# Side-chain replacements in a nanobody against KdpE

The target was the two-component response regulator KdpE from Actinomycetes.

Target sequence, possibly a single domain: MDIATWWQLLSADSRDWLVEHNGEPLDPSVRDEILAVNGGETNPSWWVGDSTDGESELTDSAVDWIEEFANGEQ

Starting nanobody, numbered sequentially: QWQLVESGGGLVQAGGSLRLSCTASGFTYSINYFGWYRQTAGNEREWVAFINRDGVAAYADSVKGRFTISRDNAKNTVYLQMNSLKPEDTAVYYCAATILHRGPTFHWGQGTPVTVSS

The two are predicted to dock like this:
């Protein structure tokens, strides 16, 4: 599932957090929601993080997508 | 004990329609996402459609425009309306429920077989 597809399934609070904190390590509740909407699976096109360290991140491509989406939402 | 009970599968001719249902019971917490996955013999399970608590839906490209997911929160039930069915849609269809409570938990039904004959 690509980011454009699962983005619309997120809560408004998680989308807002991602826009405001784009490029930062994921807040645990936002990470859990991304995993939830993806059935616990990740895709290297948007996922970098390994949950072993508790640090999870989106790829640069996903960060760019979010920035472009947020600019278009104006 | 929680249950996910699927129904509505069967044999249908290409171009036909089926409606799958899945009723959730025995869950302590509200279900955040319902979904449908499908699996063909010898292949990995693939996602088909998801729907969030507010009724916002997303679809795999292979089913967009033909399948519609919906949910009835009062009945704790998710539906998959499958129109313009193709032989490629032949699979076992699995209902999924996801709960966010101290992290995500994933729950699966036993599956309902769908066969689309040419």
């Amino acid at each position: 599932m690509d980011i454009a597809t699962w983005w619309q399934l997120l809560s408004a609070d998680s989308r807002d957090w991602l826009v405001e904190h784009n490029g930062e390590p994921l807040d645990p509740s936002v990470r859990d929601e991304i995993l939830a909407v993806n059935g616990g699976e990740t895709n290297p096109s948007w996922w970098v993080g390994d949950s072993t360290d508790g640090e999870s991140e989106l790829t640069d491509s996903a960060v760019d997508w979010i920035e472009e989406f947020a600019n278009g939402e104006q | 004990q929680w249950q996910l009970v699927e129904s509505g599968g069967g044999l249908v001719q290409a171009g036909g329609s089926l409606r799958l249902s899945c009723t959730a019971s025995g869950f302590t917490y509200s279900i955040n996402y319902f979904g449908w996955y499908r699996q063909t013999a010898g292949n990995e399970r693939e996602w088909v459609a998801f729907i969030n608590r507010d009724g916002v839906a997303a679809y795999a490209d292979s089913v967009k425009g033909r399948f519609t997911i919906s949910r009835d929160n009062a009945k704790n039930t998710v539906y998959l309306q499958m129109n313009s069915l193709k032989p490629e849609d032949t699979a076992v269809y699995y209902c999924a429920a996801t709960i966010l409570h101290r992290g995500p938990t994933f729950h699966w039904g036993q599956g309902t077989p769908v066969t689309v004959s040419s």

All structures and binding outcomes here were predicted by computation, and none came from an assay.

1. The first replacement was T98→F in CDR3, where the threonine lay against target A36. Predicted binding was greatly reduced, and the starting design remained the baseline. The mutant could not be placed reliably on the target, probably because a phenyl ring needed more room than there was beside that helix.

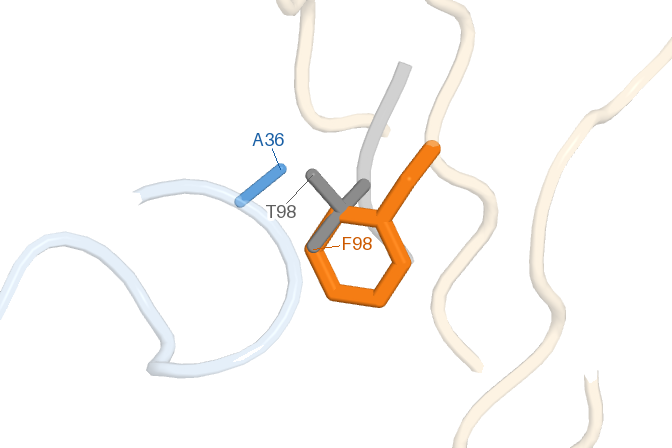
T98→F near target A36, with the old side chain in gray, the new one in orange and target residues in blue. Only one of the repeated predictions is pictured each time, with dashes for its possible hydrogen bonds; the discussion ignores those that don't recur across predictions.

2. T98→V + F106→M changed two CDR3 residues that met target A36, with F106 also covering target G39 and G40. Predicted binding was essentially unchanged, and neither replacement was kept. V98 still touched A36, while M106 retained only G39. Valine is close to threonine in shape, and the ring at 106 seemed dispensable, although opposing effects could have cancelled.

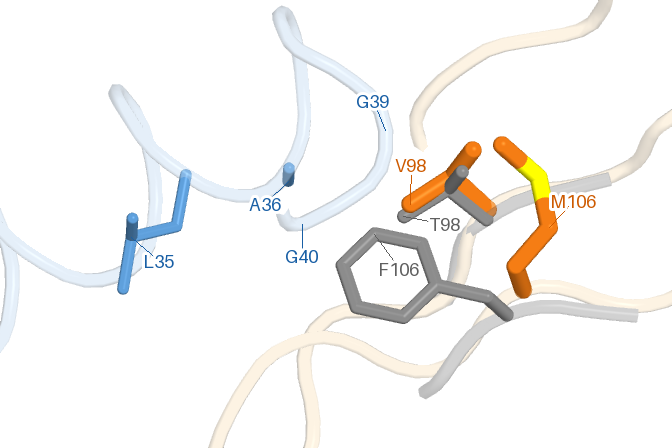
T98→V + F106→M beside target L35, A36, G39 and G40.

3. F50→V + N52→W + T98→Y involved both CDR2 and CDR3. F50 had rested on target M1, L9 and V37, N52 had hydrogen-bonded to the L9 backbone, and T98 had met target A36. The calculation strongly disfavored this mutant, which gave no credible complex. Tyrosine may have crowded position 98 as phenylalanine apparently did, but either CDR2 replacement could also have contributed.

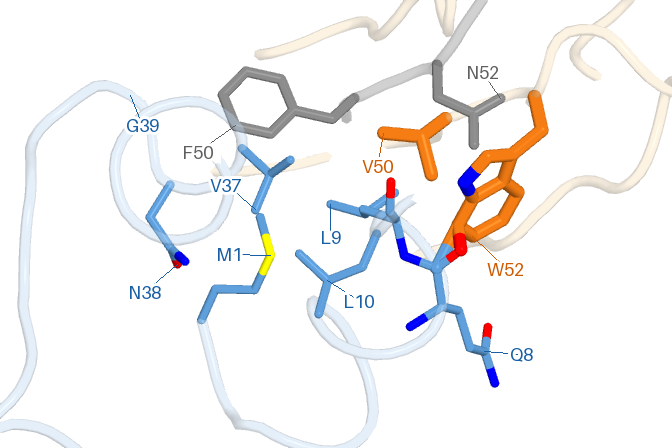
F50→V + N52→W with target M1, Q8, L9, L10 and V37 to G39.

4. In A58→V + F106→V, the CDR2 alanine had touched only target L9, and the phenylalanine had spanned target A36, G39 and G40. The pair was expected to enhance affinity and became the baseline. V58 reached target T5 and Q8 as well as L9, whereas V106 kept only G39, and nanobody Y33 lost its hydrogen bond to the L9 backbone. Fuller packing against the target's N-terminal helix was a plausible reason, though neither replacement was tested alone.

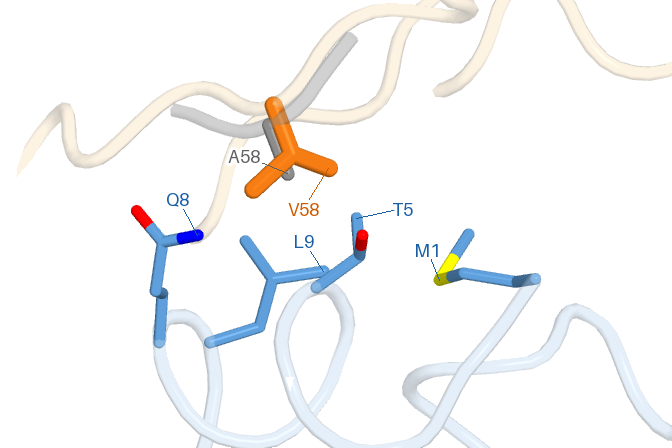
A58→V among target M1, T5, Q8 and L9.

5. Next came N52→H + L100→D + P104→D. In the baseline, N52 bonded to the backbone of target L9, L100 lay along target D32 and E33, and P104 touched target D32, L35 and A36. The mutant was far inferior by the score and had no dependable binding geometry. Two new carboxylates facing an acidic stretch may have been repelled, and histidine may not have preserved the backbone bond.

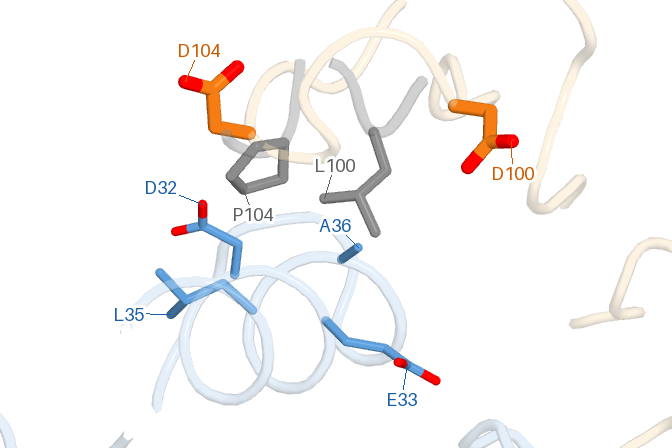
L100→D + P104→D, laid onto the earlier design's pose, with target D32, E33, L35 and A36.

6. F50→L + L100→D replaced a ring that now contacted target M1, V37, N38 and G39, along with the leucine beside target D32 and E33. Predicted binding stayed about level, so the baseline stood. L50 touched target M1 and L9, and D100 made no lasting contact. Nanobody Y33 regained its bond to the L9 backbone and settled against L9 and E33, while both it and nanobody P104 left target A36. This rearrangement may have offset the losses, and aspartate at 100 was evidently tolerable in this setting.

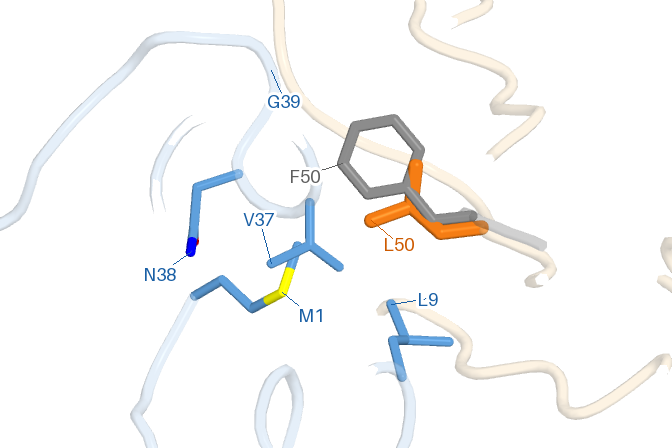
F50→L with target M1, L9, V37, N38 and G39.

7. L100→I + P104→L altered the leucine on target D32 and E33 and the proline on target D32, L35 and A36. The combination was expected to reduce affinity and was dropped. I100 met E33 and A36, L104 met L35 and A36, and nanobody Y33 recovered its hydrogen bond and packing with target L9. Neither new side chain reached D32, which suggested that shape mattered here beyond simple hydrophobicity.

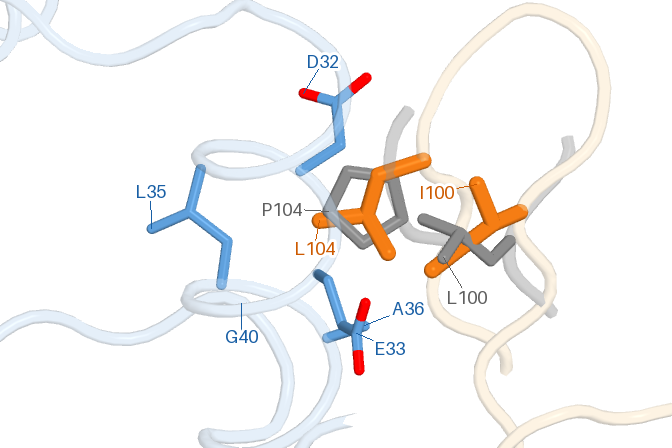
L100→I + P104→L beside target D32, E33, L35, A36 and G40.

8. L100→Q put a polar amide in place of the leucine bordering target D32 and E33. The calculation disfavored it. Glutamine contacted target E33 and A36, without D32. Partly burying an amide with no new hydrogen bond may have been costly, a penalty that the aspartate of mutant 6 could have escaped by staying clear of the target.

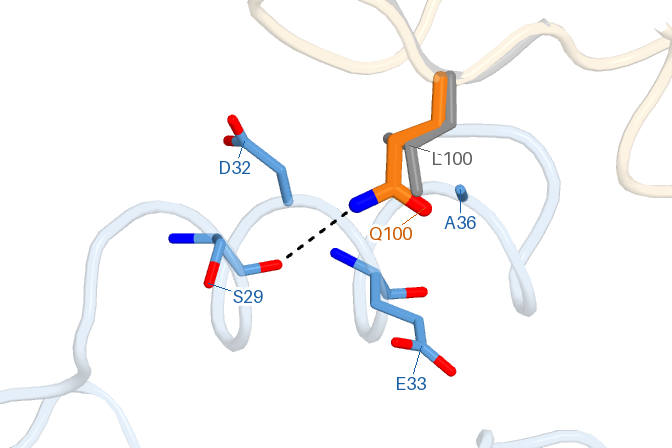
L100→Q near target S29, D32, E33 and A36.

9. V58→F enlarged the side chain that sat against target T5, Q8 and L9. Predicted binding fell sharply, and no convincing docked arrangement emerged. The site on this helix was probably too shallow to accommodate an aromatic ring.

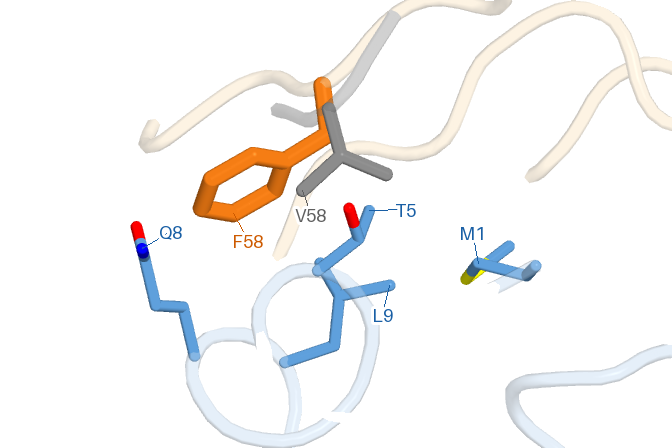
V58→F with target M1, T5, Q8 and L9.

10. T98→I exchanged the threonine on target A36 for another β-branched residue. Predicted binding was improved, and I98 joined V58 and V106 in the baseline. Its partner was still A36, so no new contact accounted for the gain. Most likely a slightly larger, wholly nonpolar side chain suited the alanine methyl better, without the bulk of a ring.

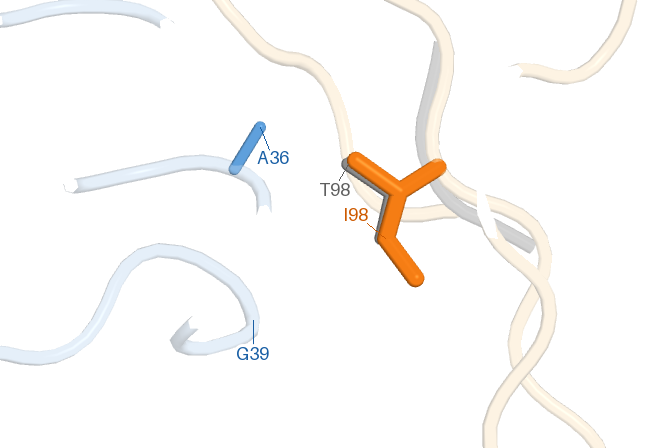
T98→I beside target A36 and G39.

11. V58→A + I98→V trimmed the valine on target T5, Q8 and L9 and the isoleucine on target A36. By the score, this mutant was much inferior. A58 held only L9, while V98 still met A36. Nanobody F50 lost target M1, and nanobody Y33 regained its bond to the L9 backbone. Thinner packing on both target helices probably outweighed that bond, though the share of each replacement was unresolved.

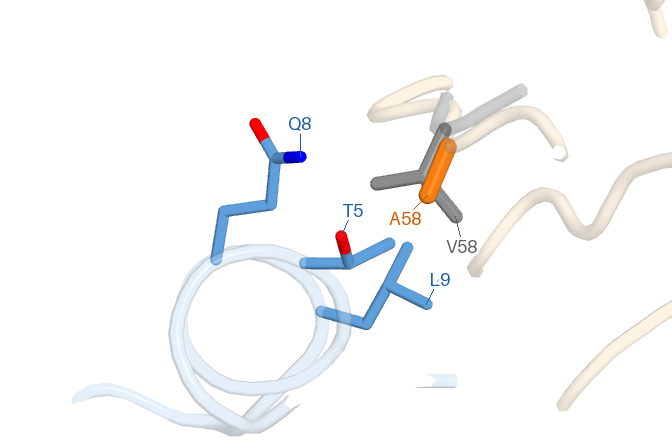
V58→A with target T5, Q8 and L9.

12. I51→W + V106→Q combined a CDR2 position that had no persistent target contact with the valine touching target G39. A large reduction in affinity was predicted, and the nanobody's placement became uncertain. Residue 51 usually points into the body of a nanobody, so tryptophan might have distorted CDR2, but the contacts themselves offered no explanation.

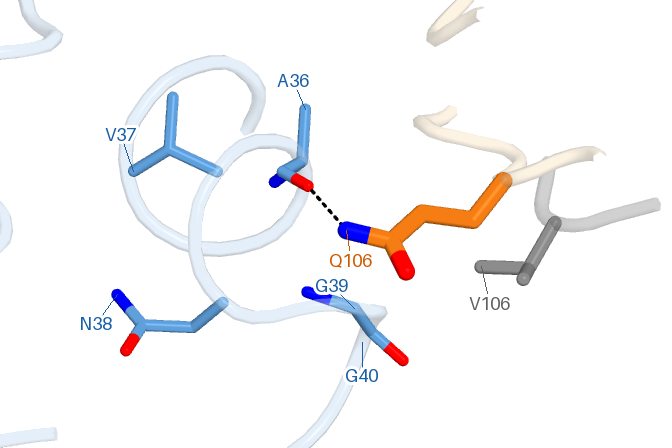
V106→Q alongside target A36 to G40.

13. V58→A + V106→Q changed the valine on target T5, Q8 and L9 and the valine on target G39. It was heavily disfavored by the calculation. Q106 touched G39 and hydrogen-bonded to its backbone, and nanobody Y33 recovered its bond and packing with L9. However, A58 reached only L9, nanobody F50 lost target M1 and G39, and nanobody V56 lost target Q8. Added hydrogen bonds again seemed unable to compensate for looser CDR2 packing.

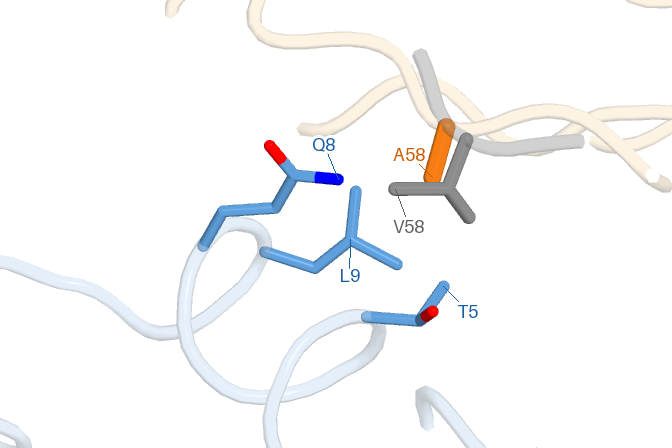
V58→A next to target T5, Q8 and L9.

14. In S30→P + R53→T + P104→V, only P104 had made steady contact, with target D32, L35 and A36. The mutant was superior by the score, and all three replacements entered the baseline. V104 touched D32 and A36, while P30 in CDR1 and T53 in CDR2 stayed out of regular contact. The contacts did not explain the gain. A change in loop conformation was possible, but no single replacement could be credited.

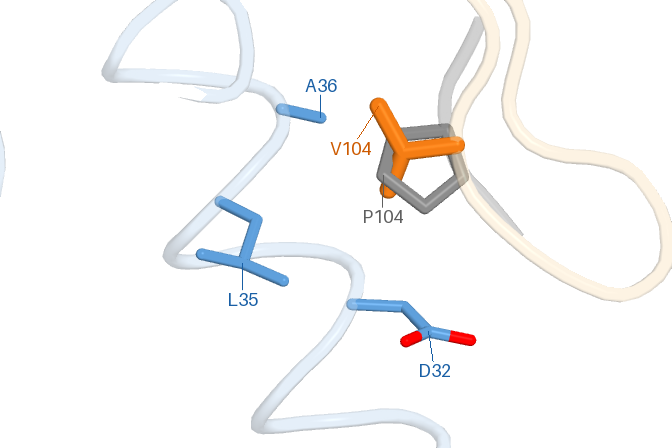
P104→V with target D32, L35 and A36.

15. V58→M placed a longer, flexible side chain where valine met target T5, Q8 and L9. This was expected to reduce affinity greatly, and the model yielded no trustworthy complex. Together with phenylalanine at this position, it suggested that the site had room only for a compact side chain.

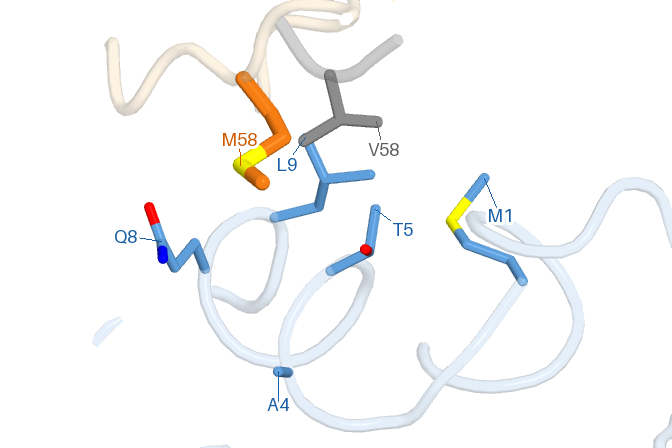
V58→M among target M1, A4, T5, Q8 and L9.

16. Before V56→M + L100→A + G103→R, V56 had leaned on target Q8, L100 had covered target D32, E33 and A36, and G103 had just grazed D32. Predicted binding was much reduced, with no well-defined orientation on the target. Arginine could in principle have paired with D32, but glycine may have been needed for the shape of CDR3. Lost packing at 100 or crowding at 56 was also possible.

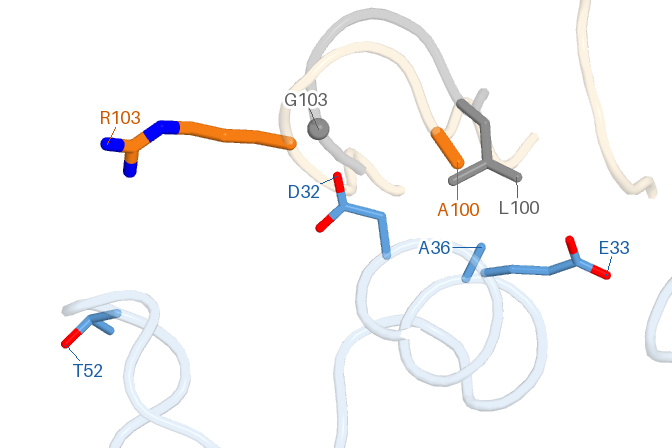
L100→A + G103→R near target D32, E33, A36 and T52.

17. V58→A + I98→L shortened the residue on target T5, Q8 and L9 and moved the branch point of the one on target A36. The calculation strongly disfavored the pair and could not position the mutant with confidence. Reduced packing at 58 was a likely contributor, as in the other returns to alanine, so leucine at 98 could not be judged separately.

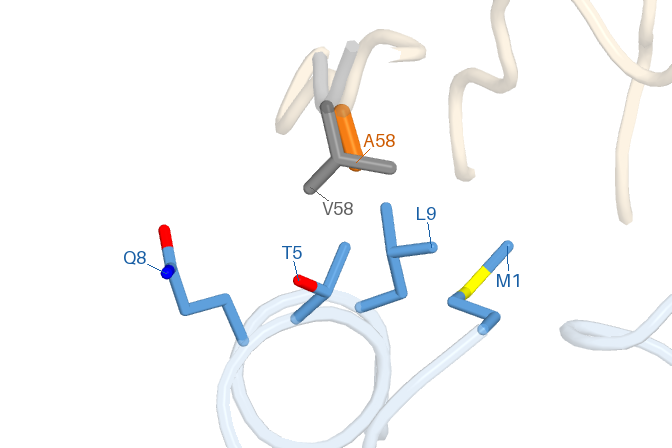
V58→A beside target M1, T5, Q8 and L9.

The best design overall was mutant 14, which carried S30→P + R53→T + A58→V + T98→I + P104→V + F106→V. Its predicted binding was greatly improved over the start, and its interface was modelled with confidence.

Final sequence: QWQLVESGGGLVQAGGSLRLSCTASGFTYPINYFGWYRQTAGNEREWVAFINTDGVAVYADSVKGRFTISRDNAKNTVYLQMNSLKPEDTAVYYCAAIILHRGVTVHWGQGTPVTVSS

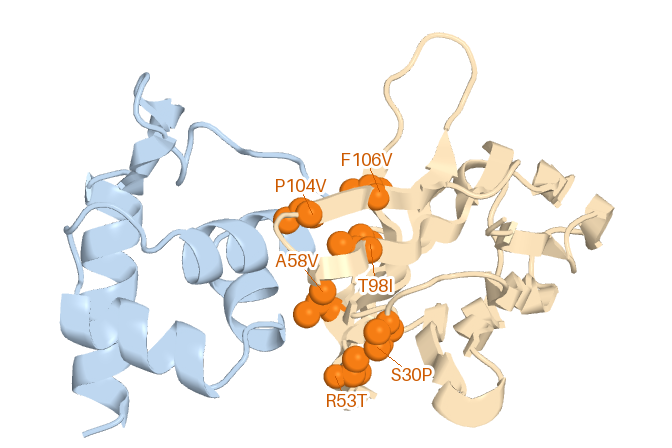
The whole final complex, with the target in pale blue, the nanobody in pale orange and side chains that differ from the start as orange spheres.

The predictions favored compact, nonpolar, β-branched side chains against two helical stretches of the target. Isoleucine at nanobody position 98, on target A36, was the only gain traced to a single replacement. Valine at 58 fitted target T5, Q8 and L9, and every mutant that removed it fared far worse. Nearby, the final model kept nanobody W47 on target M1 and T5, F50 on target M1, L9, V37 and G39, V56 on target Q8, and N52 bonded to the target L9 backbone.

Along the other helix, nanobody Y33 covered target A36 and V37, L100 and V104 lay over target D32 and A36, and V106 reached target G39 just beyond. Leucine was preferred to glutamine at 100, while the valines at 104 and 106 were supported only in combination with other replacements. The calculation argued against aromatic rings at 58 or 98, against methionine or alanine at 58, and against trading close packing for hydrogen bonds. Less certainly, it also disfavored placing several acidic residues opposite target D32 and E33.